The target is a protein adenylyltransferase from Methanocorpusculaceae.

Target sequence: MSIRQTVLETLEHEYPYLQERFGLVQLRLFGSVSRGEDSEESDIDLLYIFKPEYETYQNLFALHEYLTELFGRKVDLVSEEWSGERFLSVVLQDAVTCSAGGMA

Starting binder: QSVEELREMVRFVVRQFAYNRFRDPLSPEQLEMLIDRLYDILDELIDEVSDDEKAEEIVQYLLEKAKEEAEEILNQ

Structure prediction before any mutation:
């Protein structure tokens, strides 16, 4: 059974805190979970963008630890700004953006 | 907090960067090869990871090395 809805609901509930604590400009769910094709072994794949002053290795590590604890499974954090165009063009087709009202 | 935690953070960041930047051009096997090479380089520098400023410097150095090592792997 897919965890897609649970992950989306959790992210929407947590997003105000994540944004304030970790300086997120953007957080998107992608990969098998975003498509509802996940198994019990699937990682939760997230694309992120930090505010410039939050772009530190300490902040990335802290975000990763927080999300891993929150979801109780492996989280794969992917930098949207550091990713290649080919990768992004594929994953953004099915990505789900977190936030109040979406970042559109 | 501890030097050991800083070193774990450096390893984590290096691995995340390798995946984020090179997932597209490298196969999963090549990507692990890249990460292993970066970890070998880090092992030679590990004693220099002594505080936040030094950790950041070493991370930036390894990220530049990652570009060189990835190109070398692609050309094998």
């Amino acid at each position: 059974m897919s965890i897609r809805q649970t992950v989306l609901e959790t992210l929407e509930h947590e997003y105000p805190y994540l944004q304030e604590r970790f300086g997120l400009v953007q957080l998107r769910l992608f990969g098998s979970v975003s498509r509802g094709e996940d198994s019990e072994e699937s990682d939760i794949d997230l694309l992120y963008i930090f505010k410039p002053e939050y772009e530190t290795y300490q902040n990335l590590f802290a975000l990763h630890e927080y999300l891993t604890e929150l979801f109780g499974r492996k989280v794969d954090l992917v930098s949207e700004e550091w990713s290649g165009e080919r990768f992004l063009s594929v994953v953004l087709q099915d990505a789900v953006t977190c936030s109040a009202g979406g970042m559109a | 907090q501890s030097v050991e935690e800083l070193r774990e953070m450096v390893r984590f960041v290096v691995r995340q960067f390798a995946y984020n930047r090179f997932r597209d051009p490298l196969s999963p096997e090549q990507l692990e090869m890249l990460i292993d090479r970066l970890y070998d380089i880090l092992d030679e520098l590990i004693d220099e990871v002594s505080d936040d400023e030094k950790a950041e410097e070493i991370v930036q150095y390894l990220l530049e090395k990652a570009k060189e090592e990835a190109e070398e792997i692609l050309n094998q």

Every structure and every effect on binding described here is a computer prediction, and none has been measured.

What does Met9His do in the binder's first helix? It is predicted to diminish binding. The mutation trades a flexible, greasy side chain for a polar ring, but neither the starting design nor the mutant can be placed reliably on the target, so no contact explains the loss.

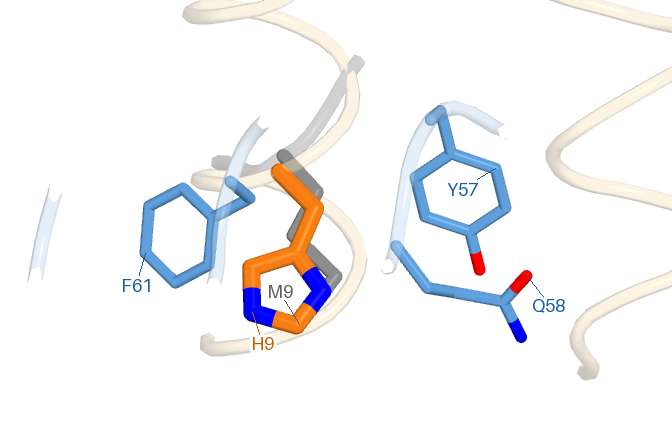
Met9His near the target's Tyr57, Gln58 and Phe61, with the old side chain in gray, the new one in orange and target residues in blue. Dashes in these pictures mark polar contacts in a single prediction; the description keeps to bonds found in a majority of the models.

How do Phe12Ile and Asp51Met fare together? Predicted binding is reduced. The first removes an aromatic ring from helix 1, and the second removes a charge from a binder loop. The pose stays uncertain, and their effects cannot be separated.

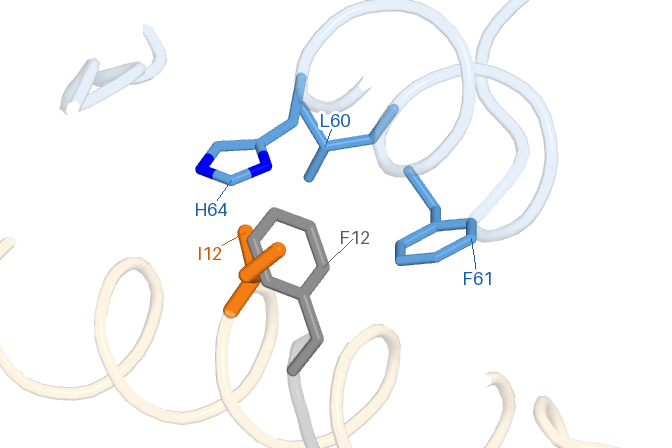
Phe12Ile with the target's Leu60, Phe61 and His64.

What about Val13Lys, also in helix 1? The result is a predicted loss. A small hydrophobic side chain becomes long and positively charged, which would be costly if it were buried, but there is no dependable pose to check that against.

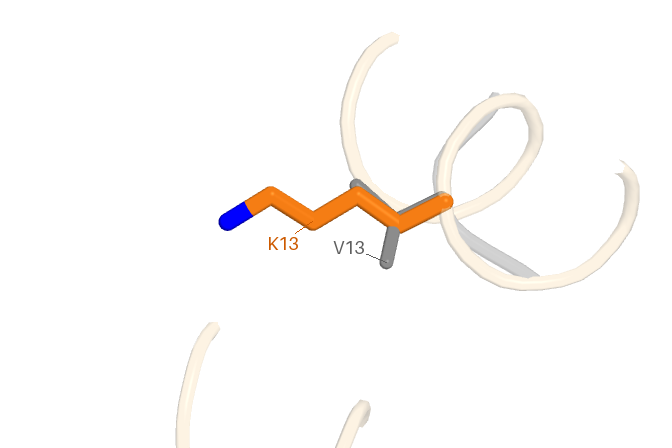
Val13Lys, with the old binder laid onto the new pose and no target residue close enough to draw.

What happens with Phe12Leu alone? The modelled interface deteriorates. Leucine keeps the position hydrophobic while giving up the broad, flat ring. That ring may matter, though the binder's placement is too doubtful to say what it would touch.

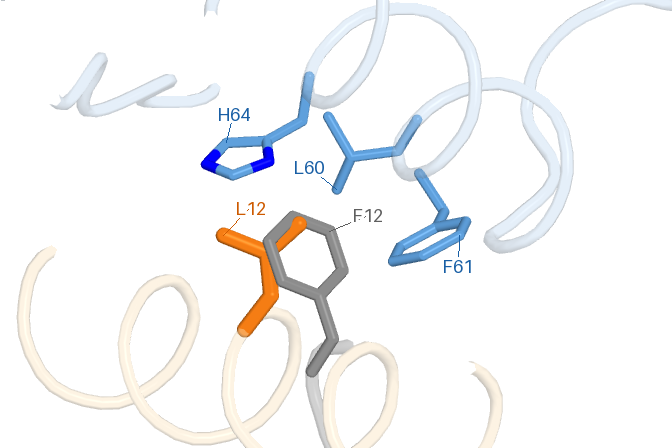
Phe12Leu with the target's Leu60, Phe61 and His64.

How does Val13Met combine with Asp24Gln? The pair is predicted to diminish binding. One lengthens a side chain in helix 1 and the other neutralizes a charge in the following loop. Again no trustworthy pose emerges, and either mutation could be responsible.

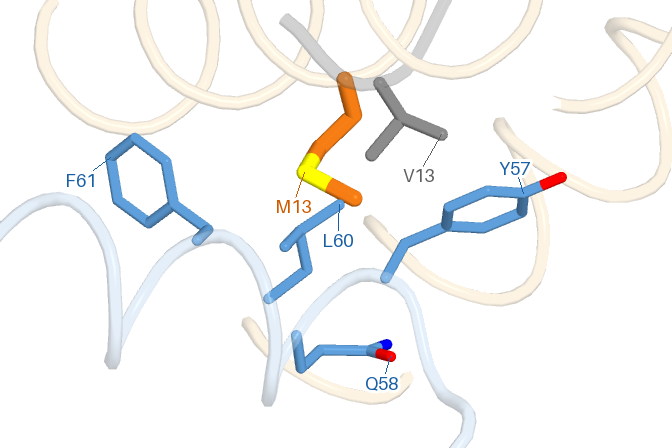
Val13Met with the target's Tyr57, Gln58, Leu60 and Phe61.

And Asn20Thr, near the end of helix 1? Predicted binding falls. Threonine is still polar but branches close to the backbone, which helices tend to dislike. With the docking unresolved, the cause is unclear, and the starting sequence remains the best design so far.

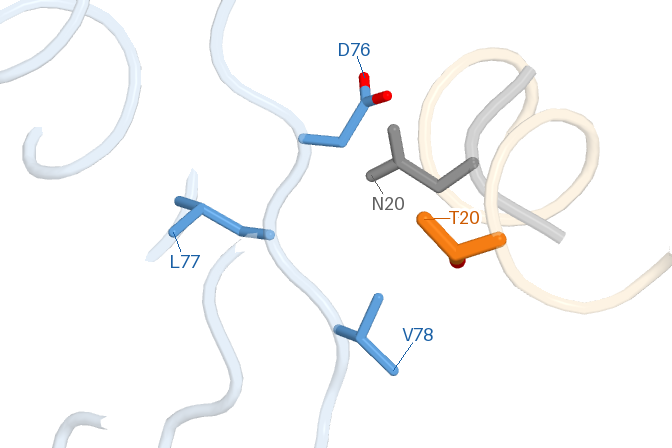
Asn20Thr near the target's Asp76, Leu77 and Val78, with the old binder laid onto the new pose.

What do Asn20Asp and Asp52Asn do as a pair? They are predicted to boost binding, and the binder now has a credible pose. Its Asp20 rests against the target's Ser79 and hydrogen bonds to that residue's backbone, while Asn52, in binder helix 3, just grazes the target's Gln58.

A carboxylate is a good partner for an exposed backbone NH, so Asp20 may help fix the binder against this strand. The mutations arrive together, however, and neither can take the credit alone. Both are carried forward.

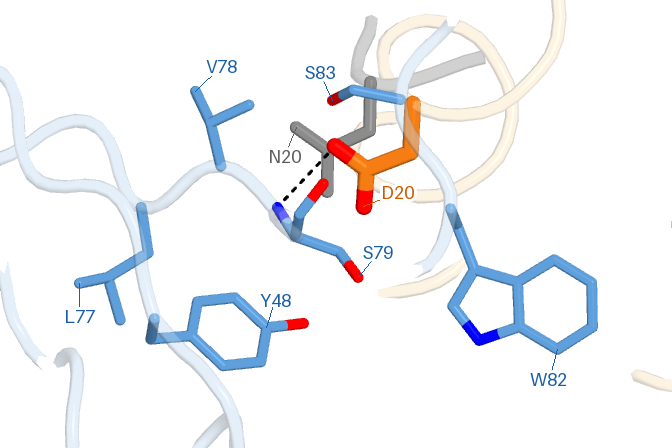
Asn20Asp with target residues including Leu77, Val78, Ser79 and Trp82.

What comes of adding Arg21Lys next door in helix 1? The modelled interface improves. Arginine lay against the target's Trp82, whereas lysine only brushes it, and the binder's Phe17 now meets that tryptophan. The slimmer side chain may leave room for the aromatic rings to come together while preserving the positive charge. Lys21 stays in the best design so far.

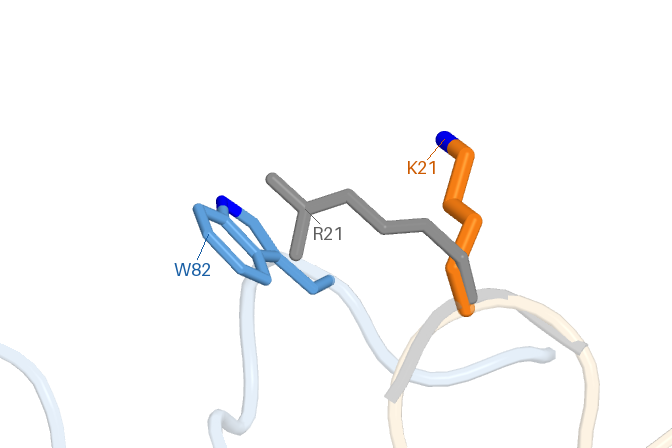
Arg21Lys beside the target's Trp82.

What is the effect of Met9Gly? It brings a large predicted loss. In the best design so far, Met9 nestles against Tyr57, Gln58 and Phe61 on a target helix, and with glycine the binder no longer docks convincingly. Removing the side chain probably leaves this aromatic patch uncovered, and glycine may also loosen helix 1.

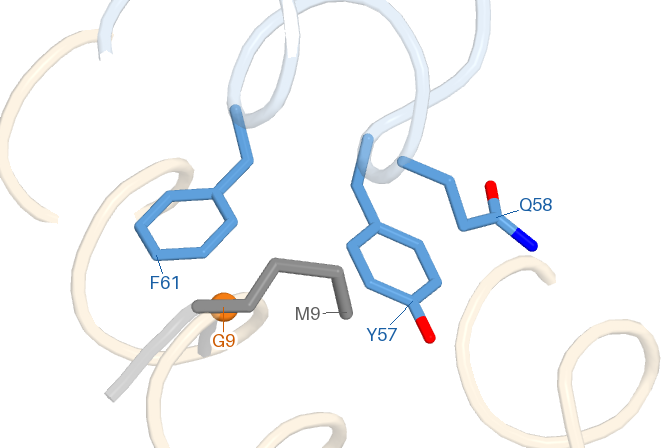
Met9Gly with the target's Tyr57, Gln58 and Phe61.

How about Met9Ser at the same position? Predicted binding is sharply reduced, and the pose shifts. Serine still touches the target's Phe61, but exchanges Tyr57 and Gln58 for His64 and Glu65, making a hydrogen bond to His64.

The rest of the helix changes partners too. The binder's Phe12 reaches the target's Leu77, and Val13 meets Leu60 and Phe61, while Glu8 and Phe12 leave Phe61 and Phe17 leaves Trp82. The new contacts apparently cannot replace the fit around methionine.

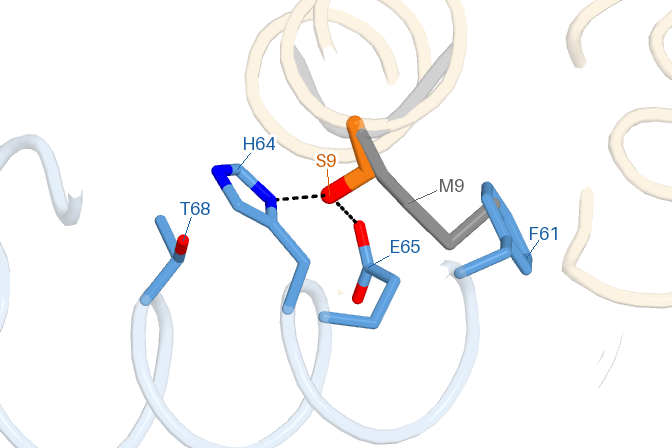
Met9Ser with the target's Phe61, His64, Glu65 and Thr68, with the old binder laid onto the new pose.

What does Phe17Tyr, which adds a hydroxyl in helix 1, change? It gives a large predicted gain. Tyrosine sits against the target's Trp82 as phenylalanine did. Nearby, the binder's Gln16 gains a hydrogen bond to the target's Asp76, and Asp20 stops leaning on Ser79 while keeping its bond to that backbone.

No hydrogen bond from the new hydroxyl to the target appears, so the benefit may be indirect, perhaps a better seating of the helix along the strand. This mutant becomes the best design so far.

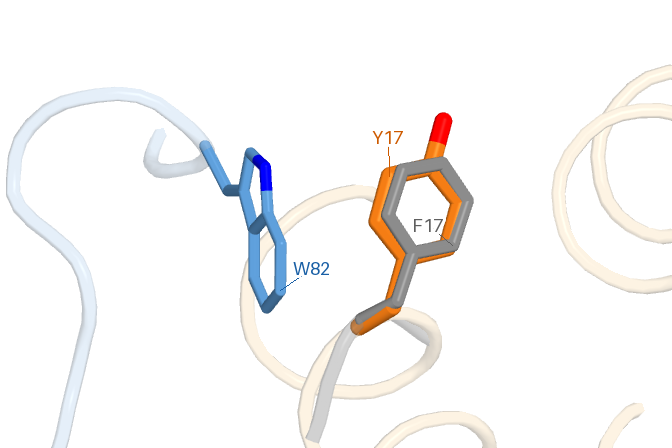
Phe17Tyr beside the target's Trp82.

What happens with Ala55Gly in helix 3? The modelled interface deteriorates badly. Neither residue keeps up a contact with the target, yet the binder's Gln60 and Leu63 lose their packing against the target's Tyr57, and Gln16 loses its bond to Asp76. A new hydrogen bond from the binder's Glu56 to the Tyr57 backbone does not compensate. Glycine's flexibility may unsettle the helix that presents these side chains.

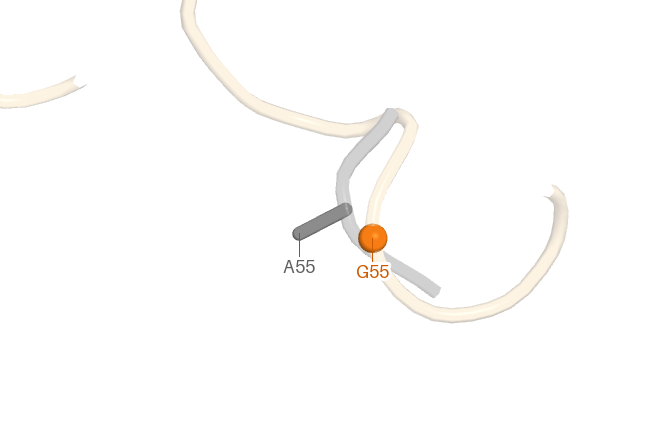
Ala55Gly, with no target residue close enough to draw.

How do Asp20Val and Gln60Leu play out? They are predicted to diminish binding greatly, and the pose becomes unreliable. The binder's Asp20 had touched the target's Val78 and Trp82 and bonded to the Ser79 backbone, while Gln60, in helix 3, both lay against Tyr57 and hydrogen bonded to it. Neither hydrophobic replacement can form a side-chain hydrogen bond, a plausible cause, though the damage cannot be apportioned.

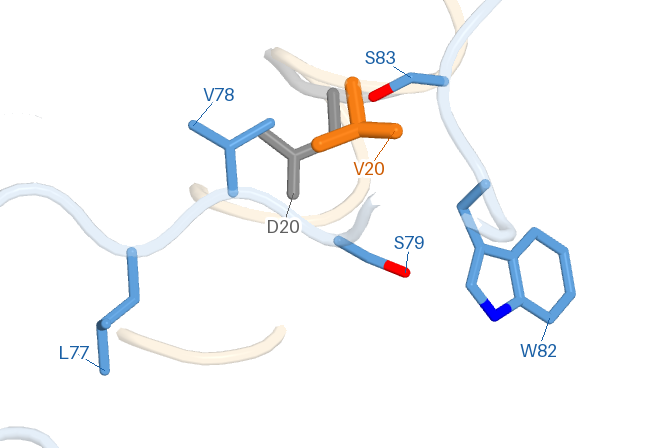
Asp20Val with target residues including Val78, Ser79 and Trp82.

What about Met9Ile with Arg23Met? Predicted binding drops steeply, leaving no clear docking arrangement. Isoleucine is hydrophobic, but its branched shape may not follow the target's Tyr57, Gln58 and Phe61 as methionine does. Arg23, in the loop after helix 1, had rested on the target's Phe87, and arginine's flat, charged tip often suits an aromatic ring. Either change could account for the loss.

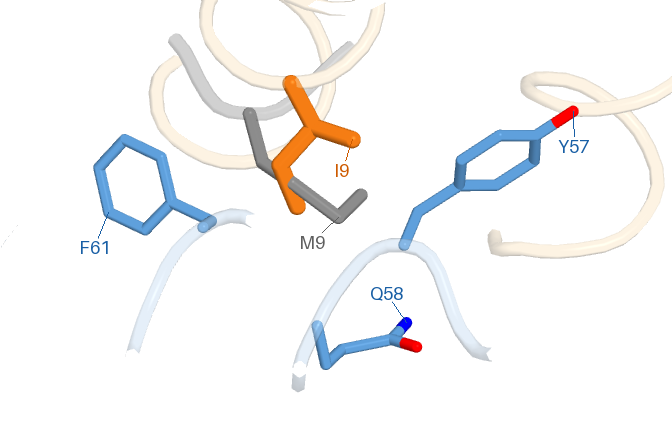
Met9Ile with the target's Tyr57, Gln58 and Phe61.

What does Gln1Pro do at the binder's N-terminus? The outcome is a large predicted loss. Neither residue has a lasting contact with the target. Even so, the binder's Glu8 leaves the target's Phe61, Gln16 loses its bond to Asp76, and Asp20 gives up Trp82 while settling against Ser79. The contacts do not reveal why this position has such reach.

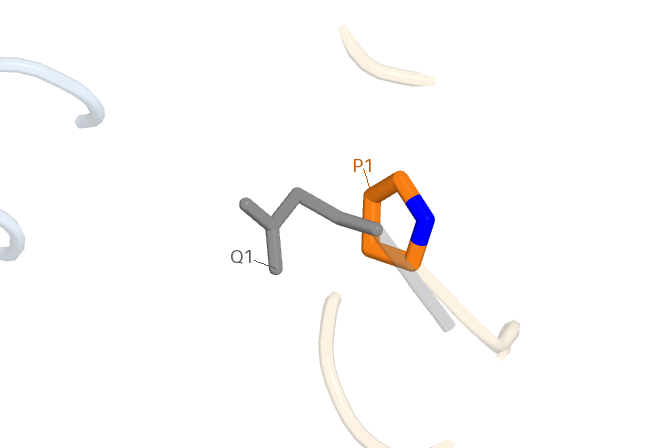
Gln1Pro, with no target residue close enough to draw.

What if Lys21Arg is combined with Ala55Gly? Predicted binding is much reduced. Arginine again presses on the target's Trp82, which lysine only skimmed, and Gly55 lightly touches Tyr57. Meanwhile the binder's Asp20 loses Trp82, Gln60 loses its packing against Tyr57, and the bond from Gln16 to Asp76 disappears.

Ala55Gly alone already brought a large predicted loss, so arginine's share is uncertain. Its closer contact with the tryptophan does not rescue the mutant.

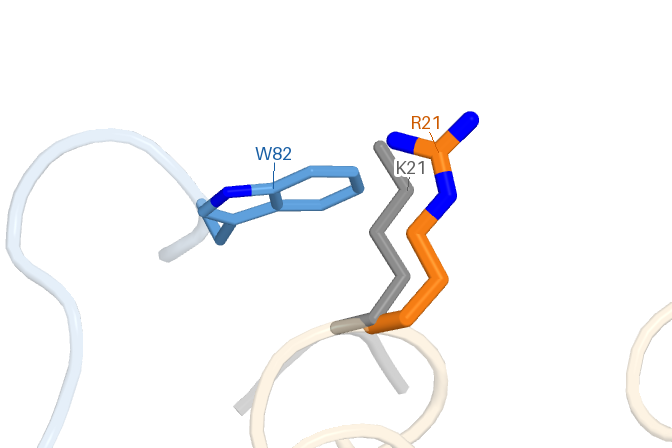
Lys21Arg beside the target's Trp82.

How does Glu8Leu fare in helix 1? The modelled interface deteriorates markedly. Glu8 lay against the target's Phe61, which might seem a natural partner for leucine, yet the mutant has no dependable pose. Perhaps this position needs a side chain that can touch the ring while keeping a charged end in water, although the contacts cannot establish that.

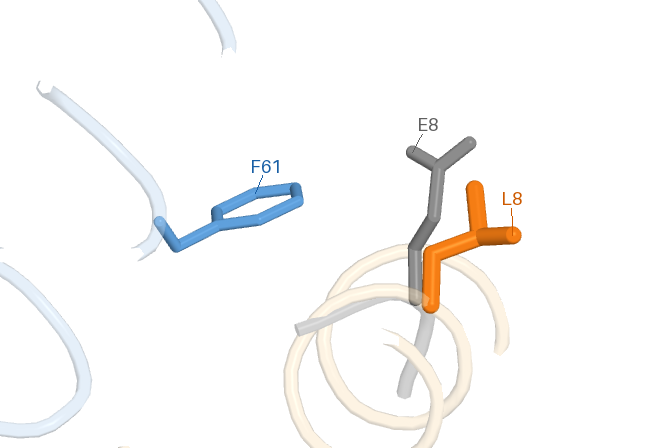
Glu8Leu beside the target's Phe61, with the mutant laid onto the earlier design's pose.

What do Met9Phe and Lys21Asn do together? They are predicted to diminish binding severely, and the binder's placement becomes uncertain. A rigid ring may fit poorly where methionine lay against the target's Tyr57, Gln58 and Phe61. Asparagine removes the charge and reach of a lysine that only grazed Trp82. The two effects cannot be told apart.

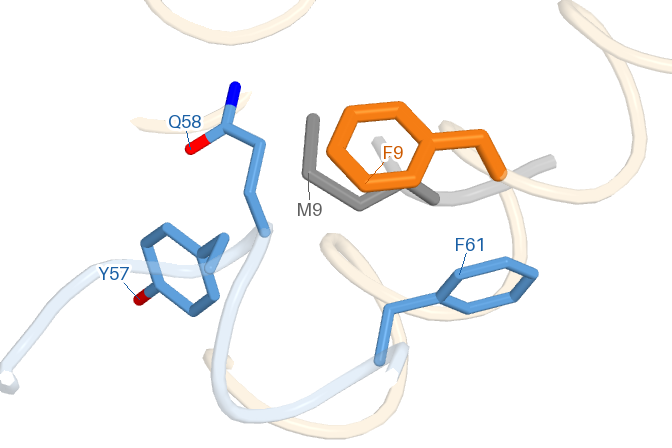
Met9Phe with the target's Tyr57, Gln58 and Phe61.

The best design overall carries Phe17Tyr, Asn20Asp, Arg21Lys and Asp52Asn. Its predicted binding is greatly improved over the start, and its interface is modelled with confidence.

Final binder: QSVEELREMVRFVVRQYAYDKFRDPLSPEQLEMLIDRLYDILDELIDEVSDNEKAEEIVQYLLEKAKEEAEEILNQ

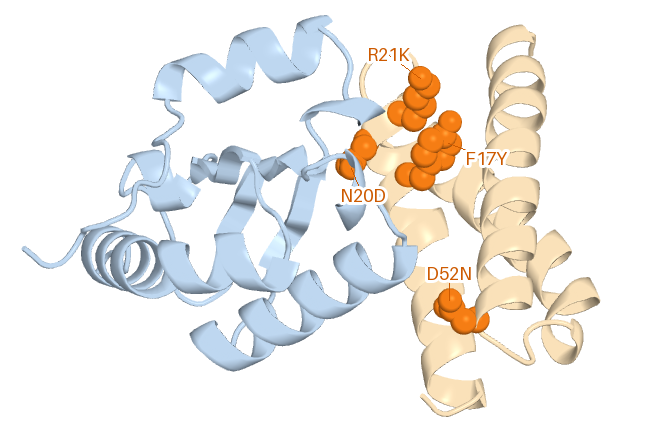
The whole final complex, with the target in pale blue, the binder in pale orange and the side chains that differ from the start as orange spheres.

The predictions favor a binder that covers the target's aromatic helix face with well-fitted, largely hydrophobic side chains. The binder's Met9 spans Tyr57, Gln58 and Phe61, and no mutant replacing it does as well. Phe12 covers Leu60, Phe61 and His64, with Glu8 also against Phe61. The binder's Val13, Glu56, Val59, Gln60 and Leu63 gather around the target's Tyr57, while Gln60 hydrogen bonds to it and Asn52 to Gln58.

Along the target's strand and the stretch beyond, the predictions favor polar groups that can meet the backbone. The binder's Gln16 bonds to Asp76 and the Leu77 backbone, Asp20 to the Ser79 backbone, and Asp24 to the backbone of Glu85, Arg86 and Phe87. Beside the target's Trp82, tyrosine is preferred at binder position 17 and lysine at 21, while Arg23 covers the target's Phe87.

The predictions argue against shrinking or reshaping Met9, trading the binder's polar contacts for hydrophobic side chains, and putting glycine at position 55 or proline at position 1, even though those two sites have no steady contact with the target in the best design.